# Redesigning a minibinder for a Bacillaceae IDEAL domain-containing protein

The target is an IDEAL domain-containing protein from Bacillaceae.

Target sequence: MDLIVSSENGIKVECLEYGYKKENLVSHSKTLQCGDVLTVSNKGKYVVGVGWFVLISVNKKIKDYMWTKELEEAIHSNKTMPIIDCMLDYFNVSFQLDRALESRNKQLFLSLSEKKTKLSFLYNRISGKLPVGL

Starting binder sequence: MKTKEEMLEEAQRELDELDFDLEGAEEGEEPSEEEFEEGERILRRFYYSYFLRRAIFRAFLRRNLS

Structure prediction before any mutation:
């Protein structure tokens, strides 16, 4: 399952190094940047008194166990989004731009152009990484 | 064209086929049944949303390719 960091300021997540309970947990904070692609695996580790960490790849390279609470917060606050949502939004805005141009709605066209600029950046980050079989 | 119900059912089937590899951070420190269930709920929320969106995206591609 693939996410993209859409927040311009990125997100900070705690990553598990070692330990099995709150009192002996050693972790580090990792800043994920806007445009980073996160692959959520099926593997999780539980730390007593803290909760679940899930194994995540960043840009198909570095793998860390990241704290699920912070990942859920990032999704709910729209700081990350599924790559599929990013692709759908990109195509939808592109279609709406064509409609705004055809209707000569200058205000709508300028608004959609700003939205497309960010979506184009994100889309270019994922376009070479599309899963086979989509 | 798939209906909304058909896309939801497809996403649920894909979710039901997933196996999660959940464990304690150290051997011998296994989560309780309740904690395992929480871990599964968290991962199911991530994956269900993904599978549903993928079904929608595939339907979008078929419409625009035909």
């Amino acid at each position: 399952m693939d996410l993209i960091v859409s927040s311009e300021n990125g997100i900070k997540v705690e990553c598990l190094e070692y330990g099995y309970k709150k009192e002996n947990l050693v972790s580090h904070s990792k800043t994920l940047q806007c445009g980073d692609v996160l692959t959520v695996s099926n593997k999780g580790k539980y730390v007593v008194g803290v909760g679940w960490f899930v194994l995540i790849s960043v840009n198909k390279k570095i793998k860390d166990y990241m704290w699920t609470k912070e990942l859920e917060e990032a999704i709910h606050s729209n700081k990350t989004m599924p790559i599929i949502d990013c692709m759908l939004d990109y195509f939808n805005v592109s279609f709406q731009l064509d409609r705004a141009l055809e209707s000569r709605n200058k205000q709508l066209f300028l608004s959609l152009s700003e939205k497309k600029t960010k979506l184009s950046f994100l889309y270019n980050r994922i376009s070479g990484k599309l899963p086979v079989g989509l | 064209m798939k209906t909304k119900e058909e896309m939801l059912e497809e996403a649920q089937r894909e979710l039901d086929e997933l196996d999660f590899d959940l464990e304690g951070a150290e051997e011998g420190e296994e989560p309780s049944e309740e904690e395992f269930e929480e871990g599964e709920r968290i991962l199911r929320r991530f994956y269900y949303s993904y599978f549903l969106r993928r079904a929608i995206f595939r339907a979008f591609l078929r419409r625009n390719l035909s």

All the structures and outcomes here are computed predictions, not measurements, and real binding may differ.

## Trial 1: L22A and Y50R

Do L22A and Y50R make the binder less effective? Yes, it is predicted to bind less well. L22, on the binder's strand, rests against target G44 and W52, while Y50, on its second helix, touches target M1 and I84. Shrinking one and charging the other could each cost nonpolar contact, but the variant cannot be placed reliably enough to tell. The starting sequence remains the working design.

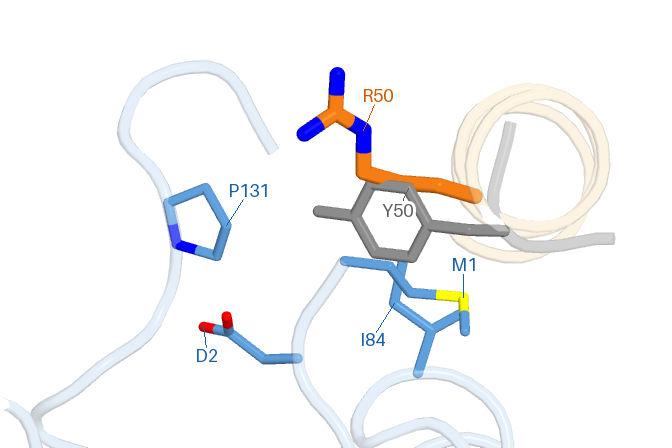
Y50R near target M1, D2, I84 and P131, with the old side chain gray, the new one orange and target residues blue. Here and below, any dashes link polar atoms that lie close in one sampled model; the description keeps to bonds found in a majority of the models.

## Trial 2: L22M

Is the L22M variant expected to bind better or worse than the working design? Worse, so leucine stays. Methionine reaches the same target residues, G44 and W52, which leaves the drop unexplained by contacts. Perhaps the branched, less flexible leucine fits this spot more snugly.

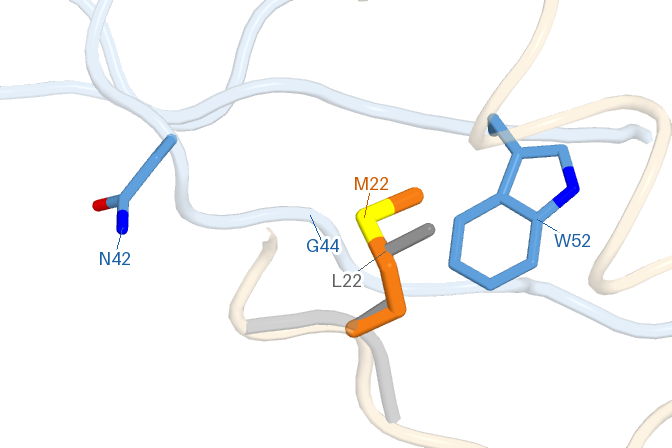
L22M with target N42, G44 and W52.

## Trial 3: D21S and E38L

Where does the D21S and E38L variant land relative to the working design? Far below it in predicted binding, and neither replacement is kept. The binder's D21 makes backbone hydrogen bonds to target N42 and G44 and lies against K43, while its helical E38 only grazes target W52. Losing a negative charge beside K43 might matter, but with no dependable pose the cause stays open.

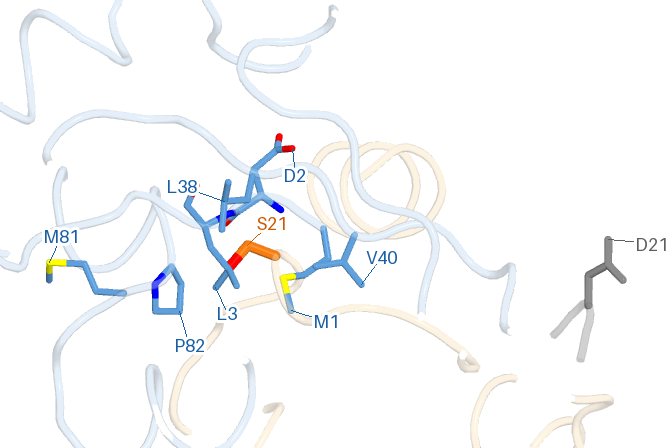
D21S, with the variant laid onto the earlier design's pose and target M1, D2, L3, L38, V40, M81 and P82 drawn.

## Trial 4: E26N, E35S and I42V

Would E26N, E35S and I42V tighten or loosen the grip? Loosen it greatly, the prediction says, so all are dropped. The binder's loop residue E26 touches target Y20. On the second helix, E35 hydrogen-bonds to target Y46 and I42 meets target T68. Each new side chain is shorter and might fall short of its partner, though the modelled complex is too uncertain to show this.

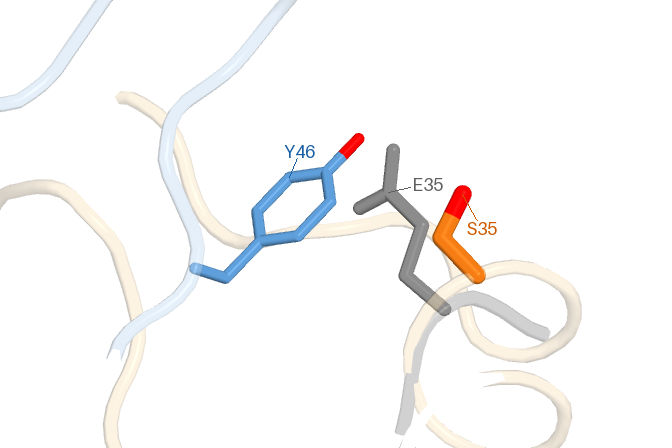
E35S beside target Y46.

## Trial 5: E23Q

Does E23Q count as affinity-enhancing, affinity-reducing or neutral? Predicted neutral, and E23 stays. This binder strand position bonds to target G44 and Y46 through its backbone, which glutamine does equally well, so the charge seems dispensable. Binder F36 loses touch with target W52 at no apparent cost.

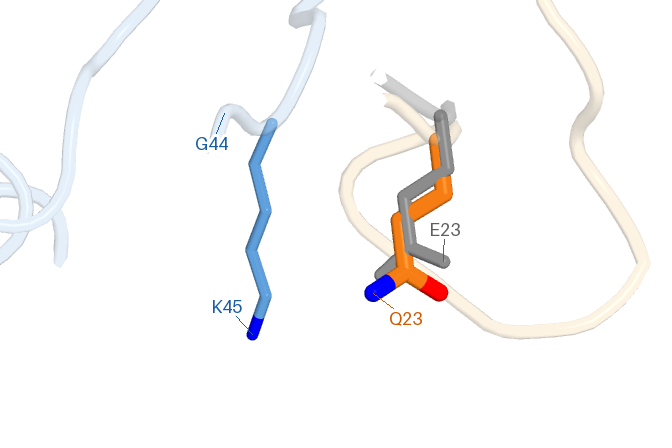
E23Q next to target G44 and K45.

## Trial 6: E35Q

Does E35Q weaken the binder? No, it is predicted to be about equally effective, and the working design is unchanged. Glutamine keeps the contact and hydrogen bond with target Y46, along with the backbone bond to target W52, suggesting that neither needs an acid. New contacts from binder E38 to target W52, and from binder F60 and N64 to target F95, bring no clear benefit.

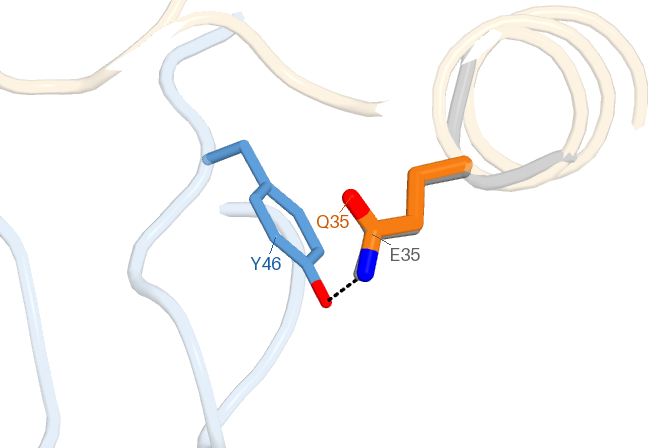
E35Q beside target Y46.

## Trial 7: F46W

If you were choosing what to order, would F46W promise better or worse binding? Far better, by prediction, and it becomes the working design. On the binder's second helix, F46 touches target M1, E72 and I75. Tryptophan keeps these and also reaches T68 and L71. Its larger ring probably fills this partly nonpolar patch more completely, outweighing the contacts lost between binder I42 and target T68 and between binder R53 and target I84.

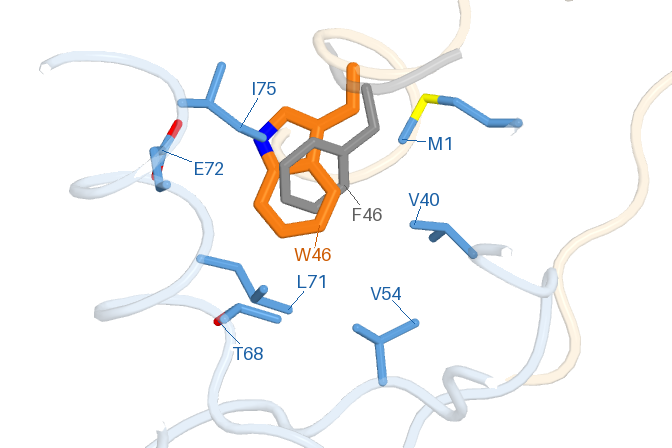
F46W among target M1, V40, V54, T68, L71, E72 and I75.

## Trial 8: E23M, E35A and W46F

Where do E23M, E35A and W46F together place the binder? Below the working design in predicted binding, so they are set aside. Binder M23 keeps its backbone bonds, but A35 cannot make the side-chain hydrogen bond to target Y46, and F46 gives up target T68 and L71. Given the previous trial, the smaller ring is the likeliest cause, although the other replacements may contribute.

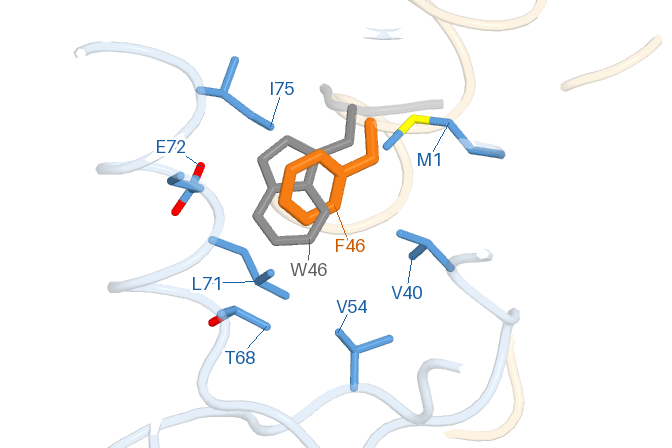
W46F among target M1, V40, V54, T68, L71, E72 and I75.

## Trial 9: D21E, E29D and Y47F

Would D21E, E29D and Y47F tighten or loosen the hold? Neither, in the prediction, and none is adopted. Binder E21 preserves the strand bonds and the contact with target K43, and D29 in the loop still meets target Y20. Without a hydroxyl, binder F47 loses the hydrogen bonds to the backbone of target V40 and S41, instead leaning on M1 and V40. Those bonds appear to be expendable.

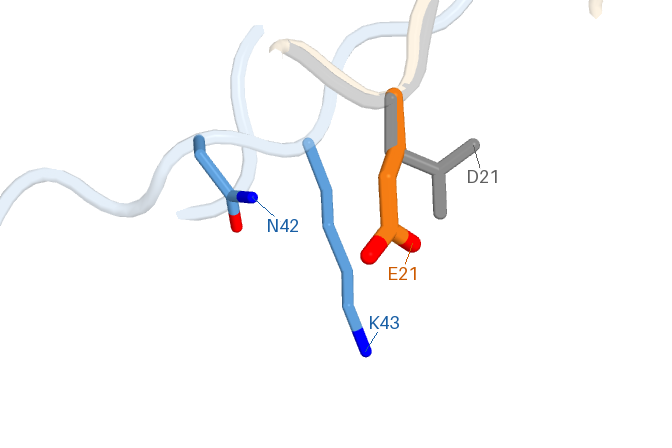
D21E with target N42 and K43.

## Trial 10: E26D and E40L

Is the pair E26D and E40L enhancing, reducing or neutral for affinity? Enhancing, as modelled, and both join the working design. The binder's loop shifts its contacts: D26 leaves target Y20 to touch Y18 and hydrogen-bond to the G19 backbone, while binder A25 gains target K45. Binder position 40 has no consistent target contact either way, though leucine could stabilize its helix. The share due to each replacement is unknown.

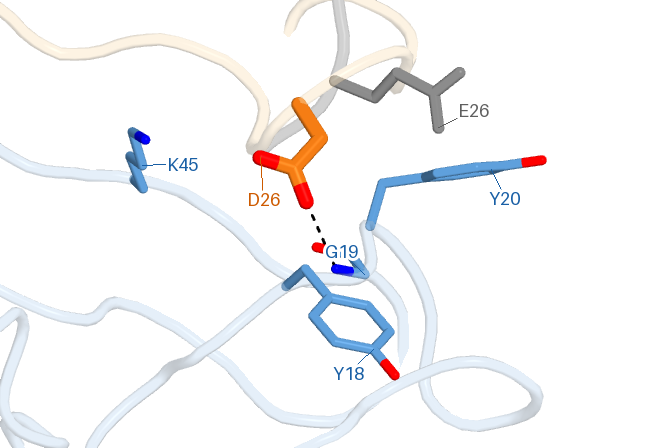
E26D with target Y18, G19, Y20 and K45.

## Trial 11: L22W and R53K

Do L22W and R53K leave the binder less effective? Yes, predicted binding falls sharply, and both are discarded. Binder W22 still touches target G44 and W52, and K53 on the helix keeps the salt bridge to target D85. However, binder A25 loses target K45, and D26 loses Y18 and G19. A bulky ring on the strand may displace the neighboring loop, though the lysine cannot be cleared.

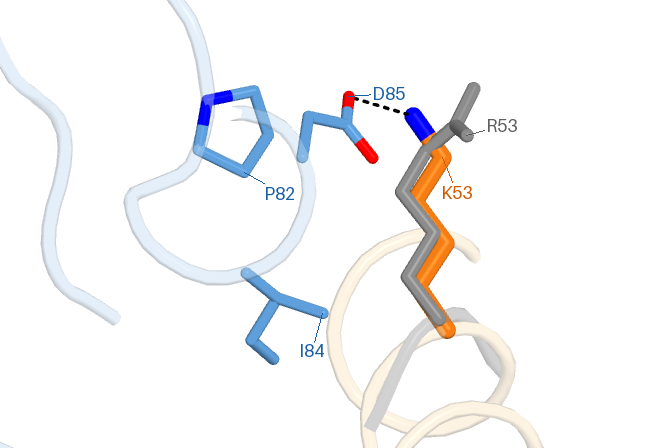
R53K near target P82, I84 and D85.

## Trial 12: D19R

Should we expect better or worse binding from D19R? About the same, so D19 remains. This binder loop residue hydrogen-bonds to target N42 through its backbone, and arginine does likewise. That is probably why even a charge reversal makes little difference.

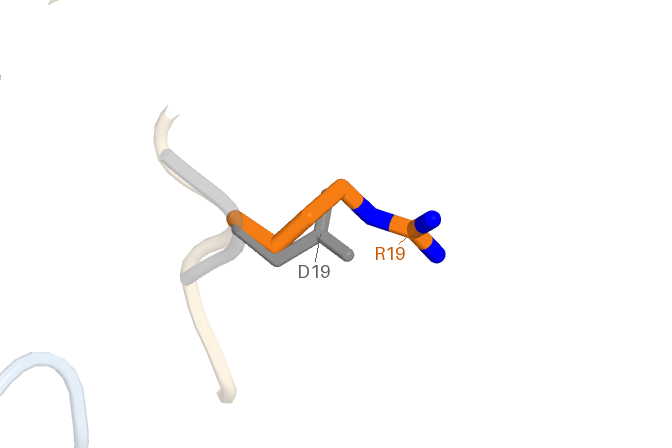
D19R, with no target residue close enough to be drawn.

## Trial 13: G24P, Y47A and Y50S

Where does the variant with G24P, Y47A and Y50S stand against the working design? Above it in predicted binding, and all three are carried forward. Binder A47 gives up the tyrosine's contacts with target M1, V40 and S41. Binder S50 keeps target M1 but loses P82 and I84, while R53 regains I84.

Position 24 on the binder's strand only brushes target Y46, before and after. The contacts do not readily explain the gain. Proline may stiffen the strand, or the smaller side chains may let the helix settle.

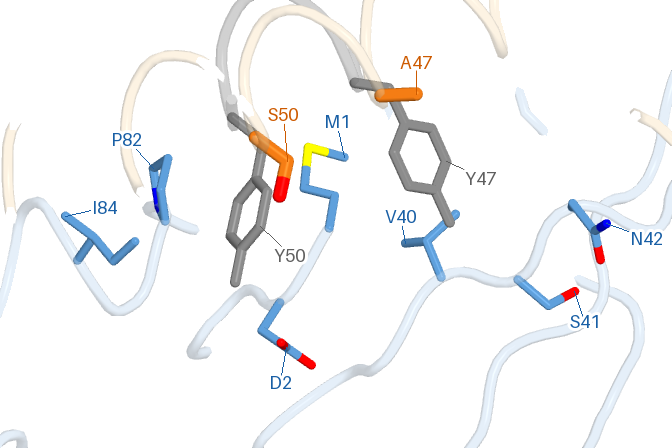
Y50S and Y47A with target M1, D2, V40, S41, N42, P82 and I84.

## Trial 14: D19E, L22P and F60Y

Would D19E, L22P and F60Y make the grip firmer or looser? Much looser, as computed, so none is kept. Binder E19 retains its backbone bond, but P22 loses target G44, and binder residues 21, 23 and 25 lose backbone bonds to target G44 or Y46. Proline, which lacks an amide hydrogen and restricts the backbone, plausibly distorts the strand here.

Meanwhile, binder F60 had nestled against target L88, F91 and F95, whereas Y60 only skims F91. Its hydroxyl may suit that greasy surface poorly. Either disruption could drive the loss.

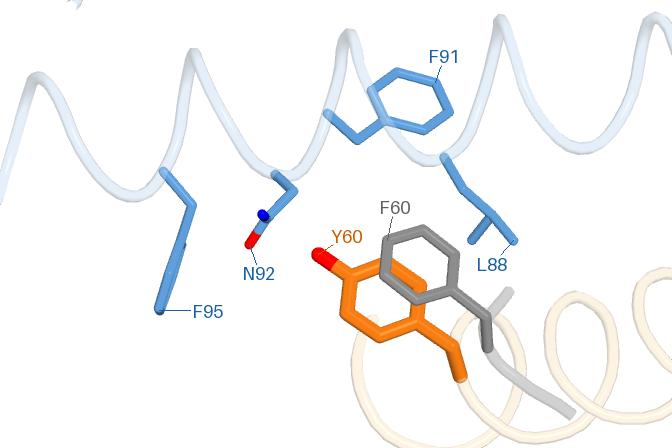
F60Y with target L88, F91, N92 and F95.

## Trial 15: E35M

How would you classify the effect of E35M on affinity? Neutral in the prediction, so glutamate stays. In this working design, binder E35 lies against target Y46 without hydrogen-bonding to it. Methionine reproduces that contact and the backbone bond to target W52, suggesting that a long side chain serves here, polar or not.

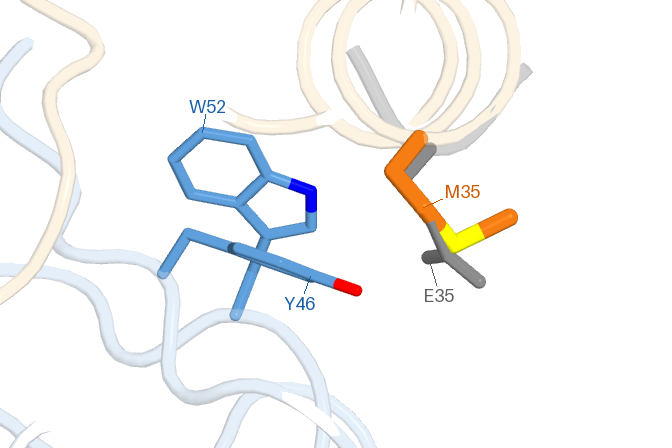
E35M with target Y46 and W52.

## Trial 16: E9A and P31L

Do E9A and P31L make for a poorer binder? Yes, a far poorer one by prediction, and both are left behind. E9, in the binder's first helix, has no lasting contact with the target, while the loop residue P31 sits against target Y46 and W52. Proline both shapes loops and stacks well on aromatic rings, making its loss the likelier culprit, but no trustworthy pose emerges to confirm that.

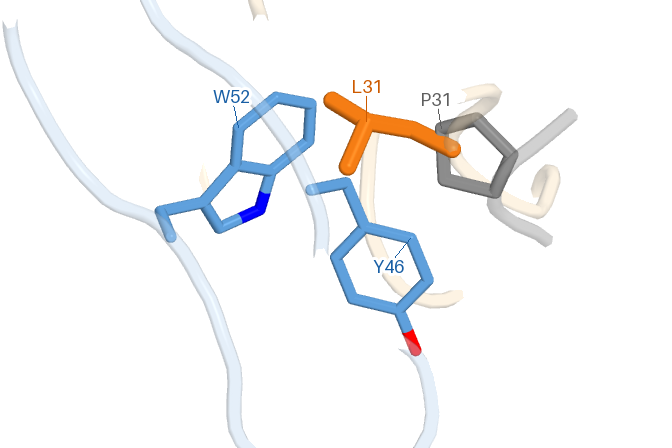
P31L near target Y46 and W52, with the variant laid onto the earlier design's pose.

## Trial 17: D19N

Would ordering D19N be expected to get you stronger or weaker binding? Neither, and the working design stands. Like aspartate and arginine, asparagine at this binder position keeps the backbone bond to target N42, again suggesting that the side chain matters little.

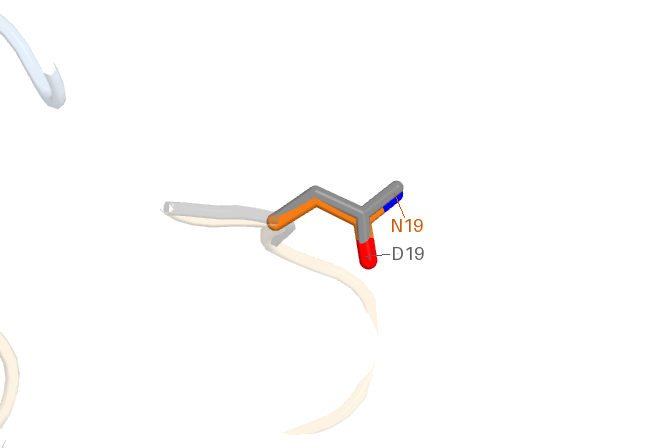
D19N, with no target residue near enough to appear.

## Trial 18: G28F

Where does G28F fall relative to the working design? Far below it in predicted binding, so glycine is retained. The binder's G28 sits in a loop, only just touching target Y20, and the variant has no convincing docked position. The loop may need backbone angles that favor glycine, or there may be no room for a ring.

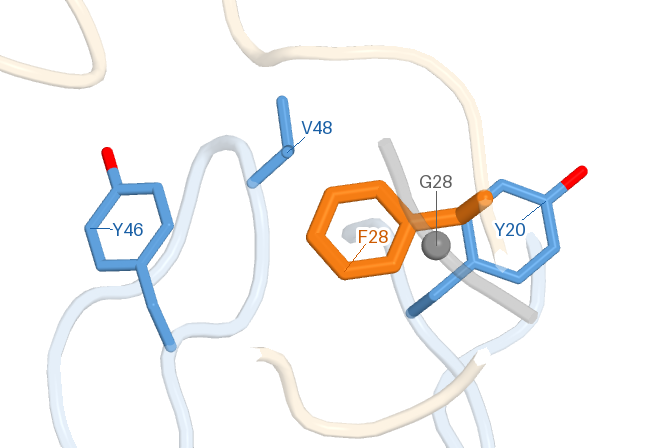
G28F with target Y20, Y46 and V48.

## Trial 19: D26E, R54K and L61V

Would D26E, R54K and L61V tighten or loosen the grip? Loosen it, the prediction says, so none is adopted. Binder E26 keeps the hydrogen bond to target G19 and adds contact with Y18 and G19. On the helix, binder K54 still meets target I84, position 61 stays without a regular partner, and L65 gains target F91. These contacts do not explain the drop, although valine is a poorer helix former than leucine.

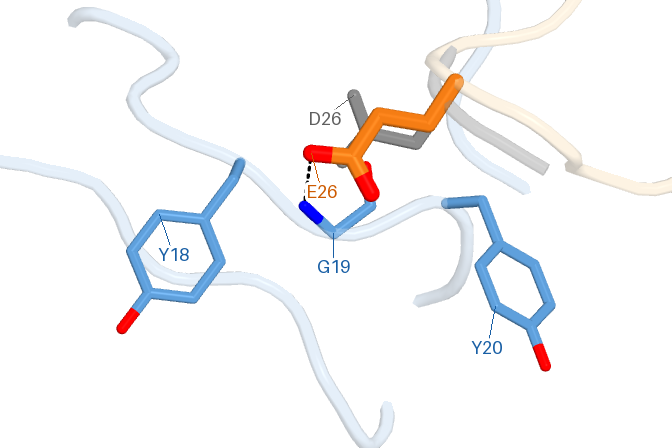
D26E with target Y18, G19 and Y20.

## What this target wants from a binder

The best design overall comes from trial 13 and carries G24P, E26D, E40L, F46W, Y47A and Y50S. It is predicted to bind far better than the start, with a confidently modelled interface.

Final binder sequence: MKTKEEMLEEAQRELDELDFDLEPADEGEEPSEEEFEEGLRILRRWAYSSFLRRAIFRAFLRRNLS

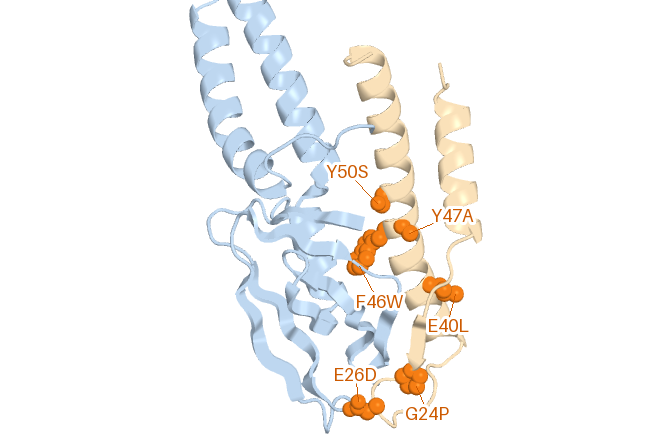
The whole final complex, with the target pale blue, the binder pale orange and side chains that differ from the start as orange spheres.

The predictions favor a binder whose residues 21 to 25 pair through their backbone with target N42, G44 and Y46. Binder positions 19 and 23 tolerate the single replacements tried, but 22 does best as leucine against target W52. In the following loop, the favored designs have D26 bonded to target G19, glycine at 28, and P31 against target Y46 and W52. Binder position 35 accepts glutamate, glutamine or methionine.

On the binder's second helix, the clearest preference is tryptophan at 46, against target M1, V40, T68, L71 and E72. Binder R45 and R53 supply positive charges for target E72 and D85, while F57 and F60 cover the nonpolar surface around target L88 and F91, though none of these is tested alone. Small residues at binder 47 and 50 do well in combination with P24.

The predictions argue against a bulky residue at binder position 28, a smaller ring at 46, and replacing L22. With less certainty, since other replacements accompany them, they also discourage losing P31, removing the acid at 21 or adding a hydroxyl to F60.